# Interface mutations in a minibinder designed against a BrnT family toxin

The starting design is a helical minibinder of 84 residues that rests its third and fourth helices against the target, a bacterial toxin of the BrnT family.

Target sequence: MDDIILAECIGFEWDDGNRIKNRIKHEVLHWECEQVFFNSPILIQQDVKHSQCETRYYILGQTDAGRKLFIVFTIRNQLVRVISARDMSKKERYAYEKA

Starting design: NKHIEEALKFIRKAYKSKDAEKILKEFKEYIKEQEGDLSADTAKEMMEIFKEQYEKNKGSSSQHVLFQLFMILRKRLKKIEAKQ

The two are predicted to dock like this:
């Protein structure tokens, strides 16, 4: 499942809105978000709760420095568009460590 | 290591060619043909090389091909690790 979702992607889409929001609110830099998608392990699932108009996903993963992030994203024109990024909750870290 | 040399060849193709679909098709075929011969450690090394080249080429069309080369290997790595 996870590999199928990313297999058609060609990169990331950033604008000032999503880059600045995550930096201010959660102190997550956009390159930290990108690192999560390149590091292992990752856990990706569809975010059914928030997939009304556009399919949303979340990814659990870590940065190069080992920071464990929860990232909500969508895919537009084969580009990953990060909607929000924050540190994992305790429950999310447990699920990630079991993967 | 022949797989590392092959990764470098695909990187050169990504820099030189406008035909991303051809490059990706060729790489998928290469990976499929190497099914018993490509170790998890070697796949991880190739992925690091593609990641580094992706980061080096931010803002160019070559980065899209490099991203996809990485993801092809990630899919293969998961298959290798699932068998172990």
């Amino acid at each position: 499942m996870d590999d199928i979702i990313l297999a058609e992607c060609i990169g990331f889409e950033w604008d000032d809105g999503n880059r600045i929001k995550n930096r201010i609110k959660h102190e997550v830099l956009h390159w930290e978000c990108e690192q999560v998608f390149f590091n292992s392990p990752i856990l990706i699932q569809q975010d059914v709760k928030h997939s009304q108009c556009e399919t949303r996903y979340y990814i659990l993963g870590q940065t190069d420095a080992g920071r464990k992030l929860f990232i909500v994203f969508t895919i537009r024109n084969q580009l990953v568009r990060v909607i929000s990024a924050r540190d994992m909750s305790k429950k999310e870290r447990y699920a990630y460590e079991k993967a | 290591n022949k797989h590392i040399e092959e990764a470098l060849k695909f990187i050169r193709k990504a820099y030189k060619s406008k035909d991303a679909e051809k490059i990706l098709k060729e790489f998928k075929e290469y990976i499929k043909e190497q099914e018993g011969d490509l170790s998890a450690d070697t796949a991880k090394e190739m992925m690091e090389i593609f990641k580094e080249q992706y980061e080096k080429n931010k803002g160019s069309s070559s980065q899209h091909v490099l991203f996809q080369l990485f993801m092809i290997l990630r899919k293969r790595l998961k298959k290798i690790e699932a068998k172990q």

Binder residues Lys51, Tyr54, Phe67, Phe70 and Arg74 gather around target Phe38. The fourth helix also covers the target loop from Cys9 to Phe12, while binder lysines pair with target Asp2, Glu34 and Asp64.

All structures and outcomes here are computed rather than measured, with each effect judged by comparing predicted interfaces. Each variant is made from, and compared with, the current lead, which is initially the starting design.

## Lys51 to Glu

Binder Lys51, on the third helix, lies against target Phe38, hydrogen bonds to Asn39 and forms a salt bridge with Asp64. With Glu in its place, computed binding goes down. No reliable pose emerges, but the reversed charge probably turns attraction to Asp64 into repulsion.

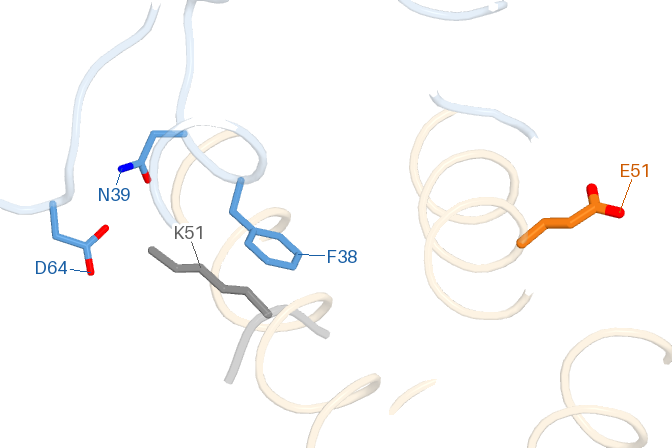
Lys51 to Glu overlaid on the earlier pose, with the old side chain gray, the new one orange, and target Phe38, Asn39 and Asp64 blue. The close-ups each come from a single predicted structure, whose polar contacts are dashed; the text follows the consensus of the predictions, so the two can differ.

## Arg74 to Tyr

On the fourth helix, binder Arg74 hydrogen bonds to the backbone of target Phe37, Phe38 and Asn39, and touches Phe38 and Ile42. Mutation to Tyr lowers computed binding and leaves the binder's placement uncertain. A single hydroxyl is unlikely to replace a guanidinium group, which can donate hydrogen bonds to several carbonyls at once.

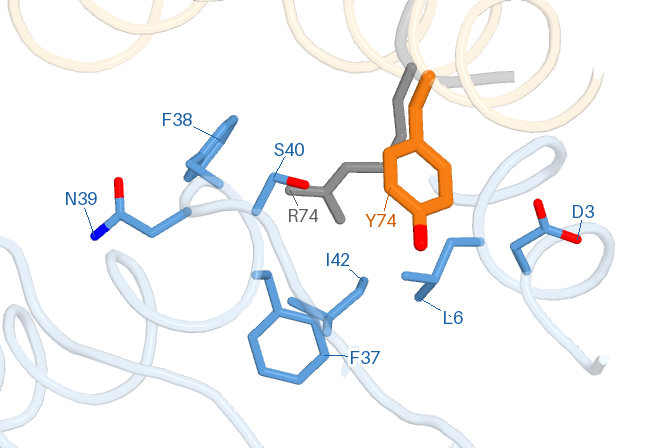
Arg74 to Tyr near target Phe37, Phe38, Asn39 and Ile42.

## Phe67 to Lys

Binder Phe67, also on the fourth helix, spans target Cys9, Ile10, Gly11, Phe12 and Phe38. When it becomes Lys, computed binding falls steeply. The complex is poorly defined, plausibly because a flexible, charged side chain is a poor match for this nonpolar patch.

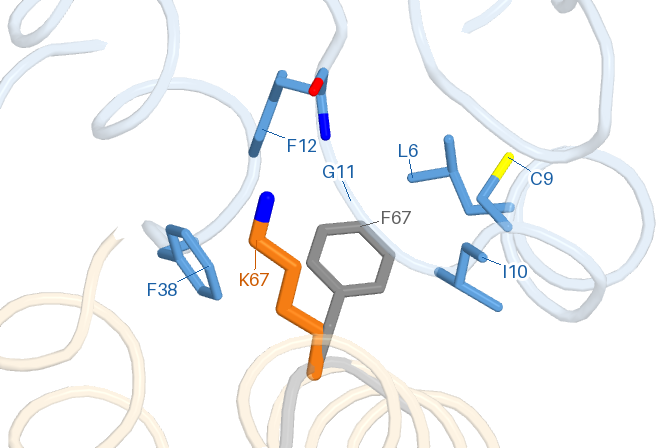
Phe67 to Lys overlaid on the earlier pose, beside target Cys9 to Phe12 and Phe38.

## Lys58 to Arg

Binder Lys58 sits in the loop between the two interface helices and pairs with target Glu34. With Arg here, computed binding goes up, and this variant becomes the current lead.

Arg58 keeps the salt bridge and adds contact with target Trp31. Elsewhere, binder Tyr54 now touches Glu34, while binder His64 loses its hydrogen bond to the backbone of target Ile10. The gain may come from the broad, flat guanidinium group, which suits both a carboxylate and an aromatic neighbor.

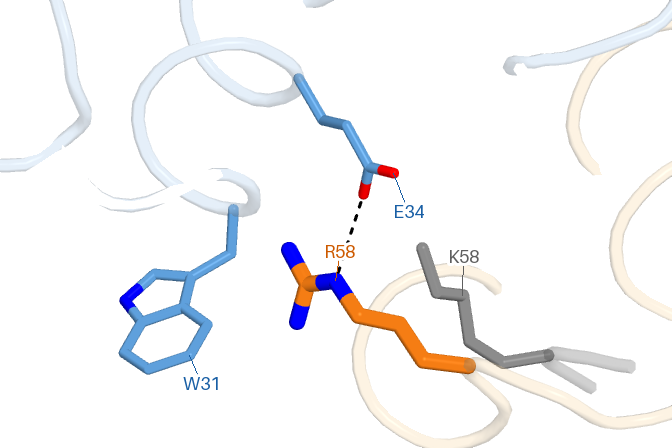
Lys58 to Arg with target Trp31 and Glu34.

## Tyr54 to Leu and Phe67 to His

This variant puts Leu in place of binder Tyr54, which meets target Phe12, Glu34 and Phe38 from the third helix, and His in place of Phe67, which shares both target phenylalanines. Computed binding drops sharply, and no dependable pose is found. Poorer aromatic packing is a likely cause, though this variant alone cannot apportion the loss.

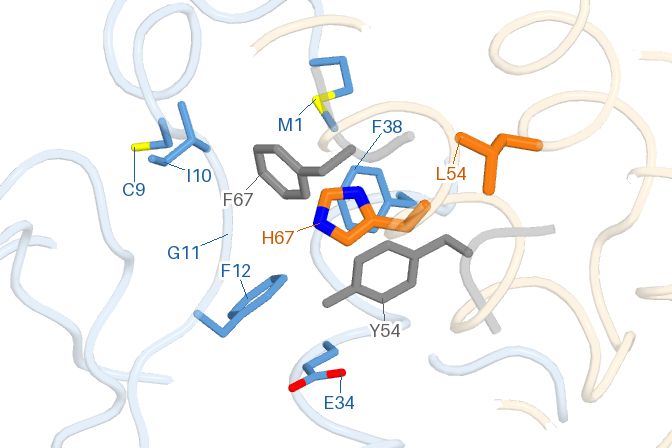
Tyr54 to Leu and Phe67 to His, near target Ile10, Phe12, Glu34 and Phe38.

## Tyr54 to Lys and Phe70 to Arg

Binder Tyr54 and Phe70 both touch target Phe38, from the third and fourth helices respectively. Changing them to Lys and Arg sends computed binding far down. The new contacts are uncertain, but two added charges probably suit Phe38 less well than the rings they replace. Neither mutation is tested separately.

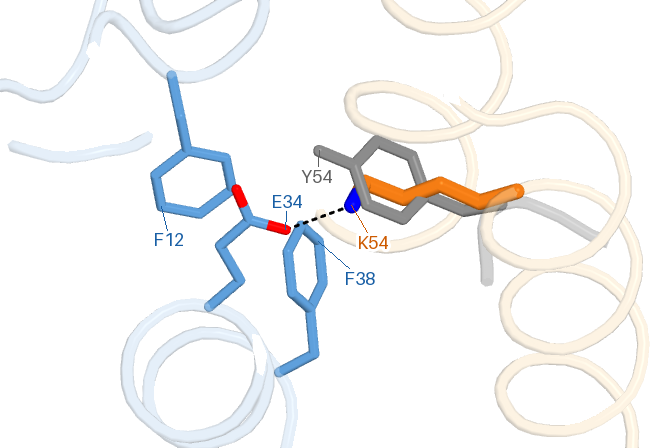
The Tyr54 to Lys mutation with target Phe12, Glu34 and Phe38.

## Phe67 to His

Here His alone replaces binder Phe67, the ring between target Phe38 and the Cys9 to Phe12 loop. The result is a large fall in computed binding, with no settled pose. His is aromatic but smaller and more polar, so it probably covers the patch poorly. This mutation could by itself explain the earlier loss alongside Leu54, whose own effect remains unknown.

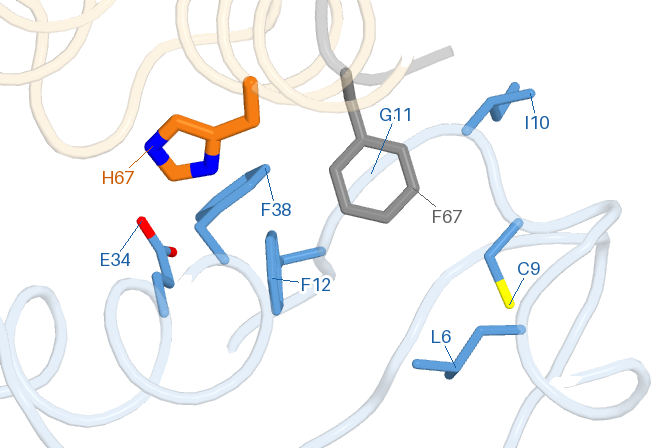
Phe67 to His beside target Cys9 to Phe12, Glu34 and Phe38.

## Lys51 to Trp

Trp replaces binder Lys51 at its contact with target Phe38, Asn39 and Asp64. Computed binding goes down markedly, and the binder cannot be placed reliably. An indole cannot form the salt bridge, and its bulk may be hard to accommodate.

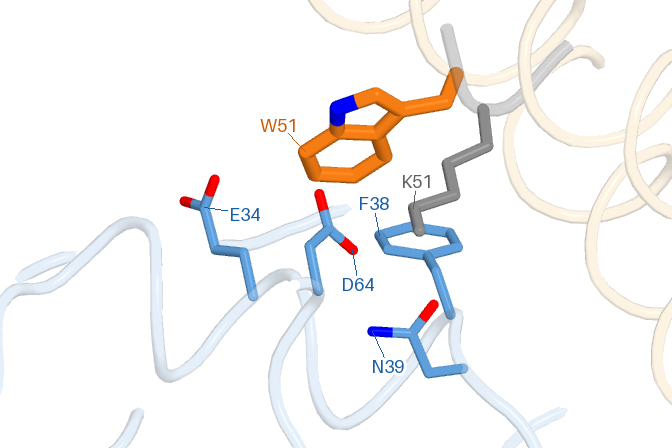
Lys51 to Trp with target Glu34, Phe38, Asn39 and Asp64.

## Phe67 to Leu

Mutating binder Phe67 to Leu keeps a nonpolar side chain at the position facing the target loop and Phe38. Computed binding declines steeply, leaving no trustworthy pose. Taken with Lys and His, this suggests that the site needs the size and flat shape of a phenyl ring as well as its hydrophobicity.

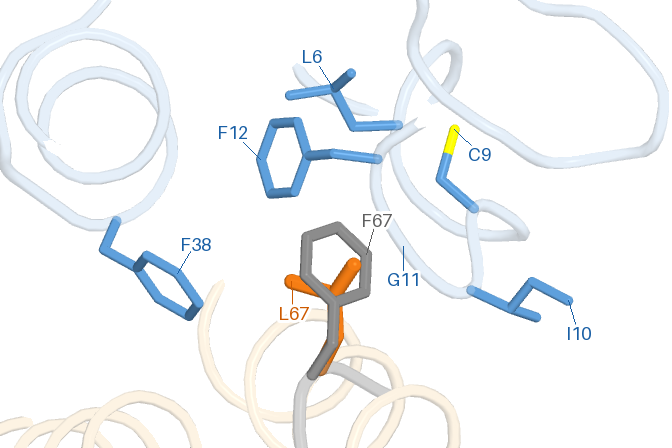
Phe67 to Leu near target Leu6, Cys9 to Phe12 and Phe38.

## Phe70 to Tyr and Arg74 to His

Binder Phe70, which rests on target Phe38, becomes Tyr, and Arg74, which holds the target backbone from Phe37 to Asn39, becomes His. Together they lower computed binding greatly, and the arrangement is unresolved. His is probably too short to reproduce the backbone hydrogen bonds, although the added hydroxyl at position 70 may also contribute.

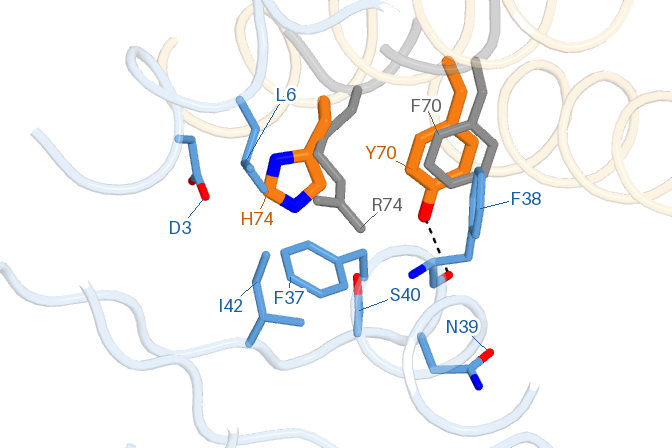
Phe70 to Tyr and Arg74 to His, near target Phe37, Phe38 and Asn39.

## His64 to Tyr and Arg74 to Gln

Tyr replaces binder His64, which touches target Ile10, while Gln replaces Arg74 opposite the target's Phe37 to Asn39 backbone. Computed binding goes far down, with no clear pose. Gln is neutral and shorter than Arg, so lost backbone bonds would fit the other results at position 74, but an effect of Tyr64 cannot be excluded.

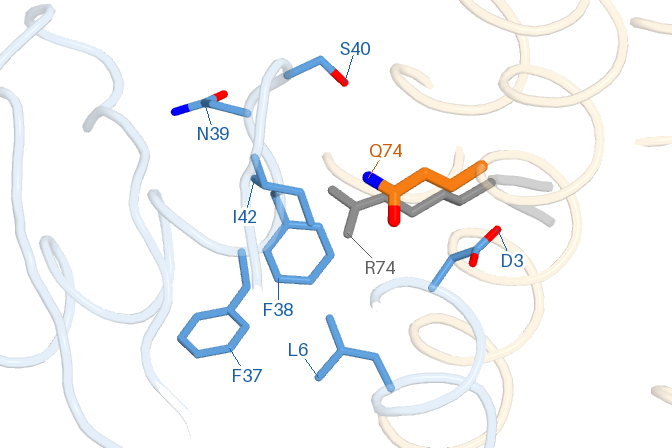
The Arg74 to Gln mutation near target Phe37, Phe38, Asn39 and Ile42.

## His64 to Asn

Binder His64 lies early in the fourth helix, against target Ile10. Changing it to Asn raises computed binding, and the mutation joins Arg58 in the current lead.

Asn64 still touches Ile10, and binder Tyr54 gains a hydrogen bond to target Glu34. The smaller side chain may let the helices settle more favorably, although the contact at position 64 does not itself explain the gain.

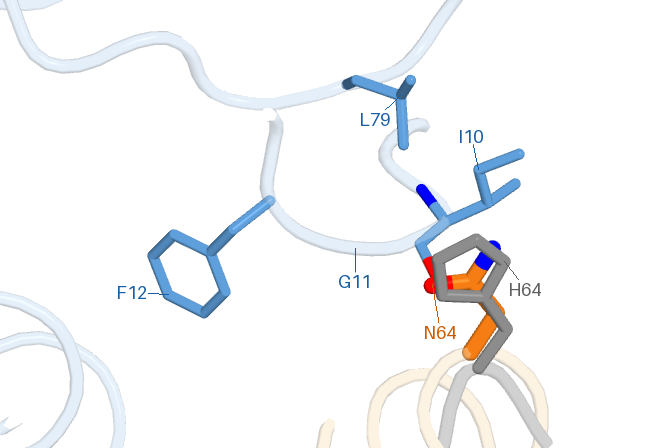
His64 to Asn with target Ile10, Gly11, Phe12 and Leu79.

## Tyr54 to His

Binder Tyr54 now contacts target Phe12, Glu34 and Phe38, including the hydrogen bond to Glu34. With His here, computed binding is essentially unchanged, and the current lead keeps Tyr.

His54 retains both phenylalanine contacts but lets go of Glu34. Binder Met71 reaches target Phe38 and binder Lys78 pairs with target Asp3, while Arg74 loses its bond to the backbone of target Asn39. These changes may offset one another, with a ring at position 54 preserving the main packing.

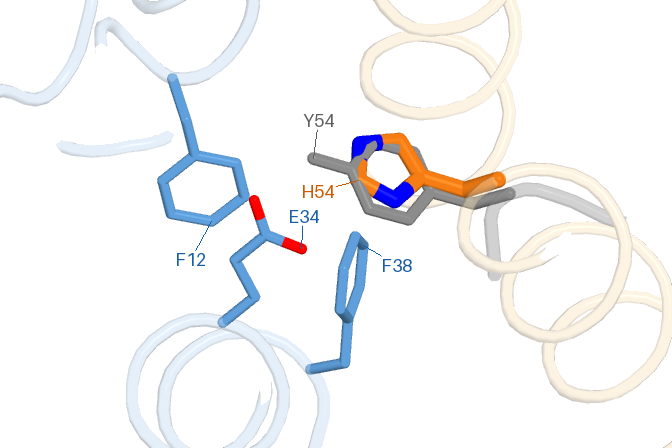
Tyr54 to His with target Phe12, Glu34 and Phe38.

## Glu55 to His

Binder Glu55, on the third helix, sits close to the like charge of target Asp64. On mutation to His, computed binding falls substantially.

The pose shifts, His55 makes no lasting target contact, and binder Lys51 loses its hold on target Phe38, Asn39 and Asp64. Binder Arg12 and Tyr15 now meet Phe38, with Arg12 also hydrogen bonding to Asn39. Despite the apparent repulsion, Glu55 may help position Lys51, one helical turn away.

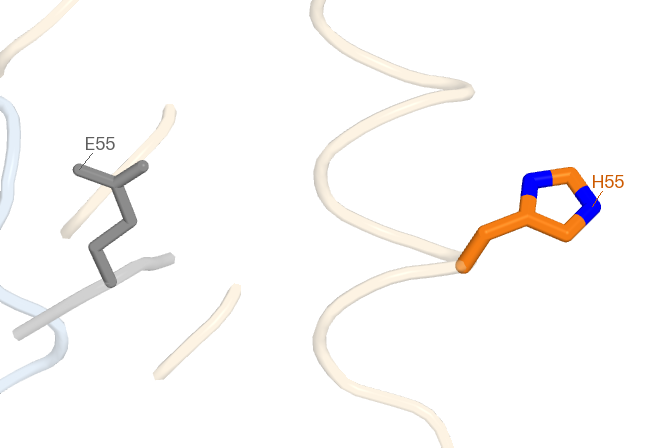
Glu55 to His, with the earlier binder overlaid on the new pose and no target residue near enough to draw.

## Lys51 to Met

Met offers an uncharged chain of similar length in place of binder Lys51, the partner of target Phe38, Asn39 and Asp64. Computed binding drops heavily, and the pose becomes uncertain. As Glu and Trp also lower it, the position probably depends on the positive, hydrogen-bonding tip of Lys.

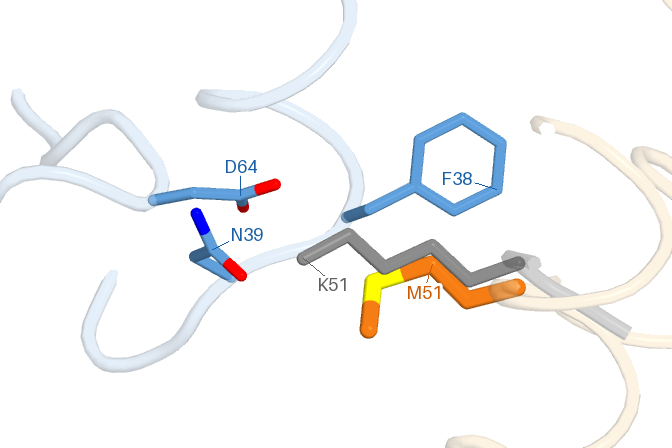
Lys51 to Met with target Phe38, Asn39 and Asp64.

## Ser60 to Lys

Binder Ser60, at the start of the fourth helix, has no consistent contact with the target. Mutation to Lys leaves computed binding about level and is not carried forward. Lys60 finds no steady partner either, which likely explains the indifference.

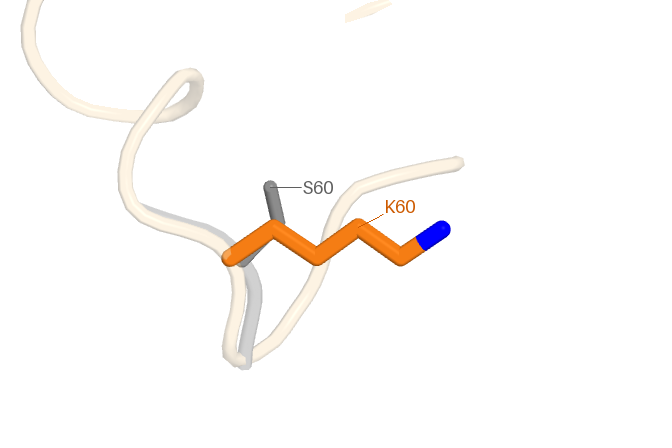
Ser60 to Lys, with no target residue close enough to show.

## Asn57 to Ser and Gln63 to Arg

Neither binder Asn57, in the connecting loop, nor Gln63, on the fourth helix, touches the target persistently. With Ser and Arg in their respective places, computed binding goes up, and both mutations enter the current lead.

Arg63 forms a salt bridge with target Glu34, binder Arg58 gives up its own, and Ser57 has no regular target contact. A helix may present the charge to Glu34 more steadily than a loop does, but Ser57 could also alter the loop, so the gain belongs to the pair.

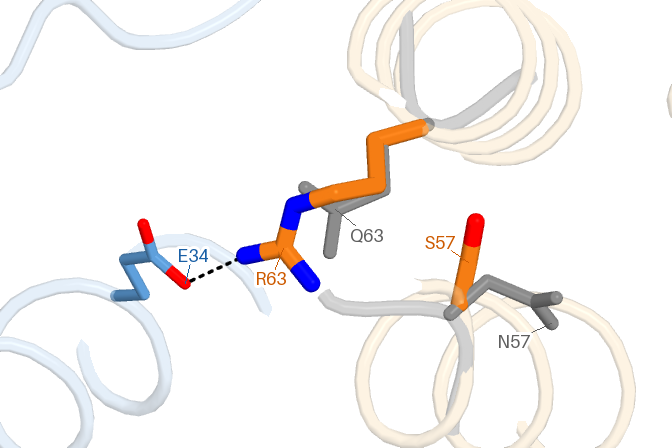
Asn57 to Ser and Gln63 to Arg, with target Glu34.

## Tyr54 to Glu

Glu replaces binder Tyr54, which lies against target Phe12 and Phe38 and hydrogen bonds to Glu34. Computed binding goes down by a wide margin, and no reliable pose remains. Unlike His, Glu offers no ring to the phenylalanines, and it probably repels Glu34 as well.

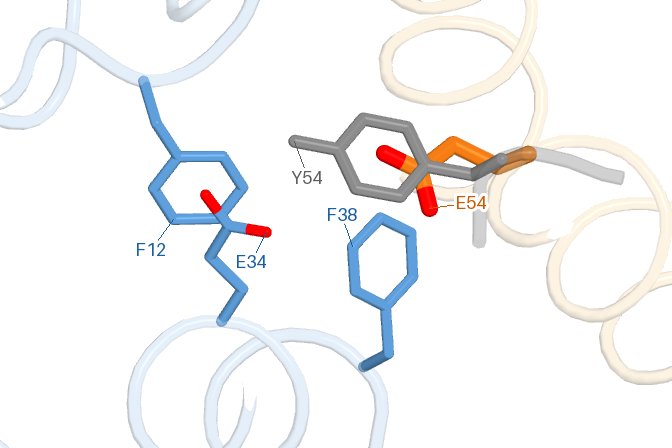
Tyr54 to Glu with target Phe12, Glu34 and Phe38.

## The design with Ser57, Arg58, Arg63 and Asn64

The best design overall carries Asn57 to Ser, Lys58 to Arg, Gln63 to Arg and His64 to Asn. Its computed binding is far above that of the starting design, and its interface is predicted with confidence.

Final design: NKHIEEALKFIRKAYKSKDAEKILKEFKEYIKEQEGDLSADTAKEMMEIFKEQYEKSRGSSSRNVLFQLFMILRKRLKKIEAKQ

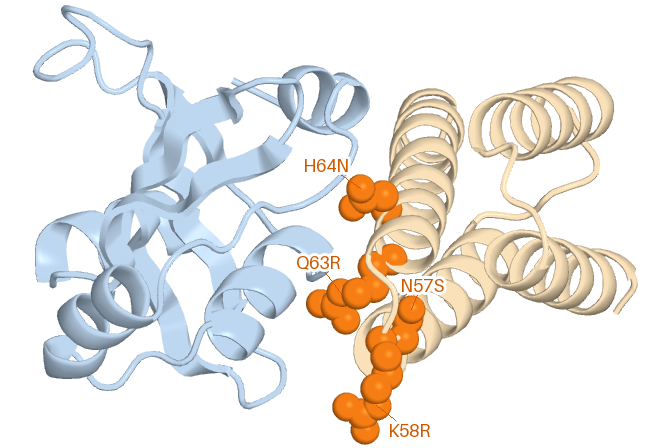
The final complex, with the target pale blue, the binder pale orange and side chains that differ from the start as orange spheres.

## What the predictions favor

The predictions favor a binder that surrounds target Phe38 and covers the Cys9 to Phe12 loop with aromatic side chains. Binder position 67 prefers Phe to Lys, His or Leu. Position 54 appears to need a ring, with Tyr and His about equal. Phe70 also touches Phe38, although it is only ever mutated alongside another residue.

Beside this patch, the predictions favor Lys51 facing target Asn39 and Asp64, and Arg74 facing the target backbone from Phe37 to Asn39. The computed gains arise around the binder's connecting loop and the start of its fourth helix, in designs with an Arg within reach of target Glu34 and a compact Asn64 beside target Ile10.

The changes to avoid, by these predictions, are charged replacements for the central aromatics, loss of the positive side chains at positions 51 and 74, and the exchange of Glu55 for His, which removes an apparent repulsion but shifts the modelled pose.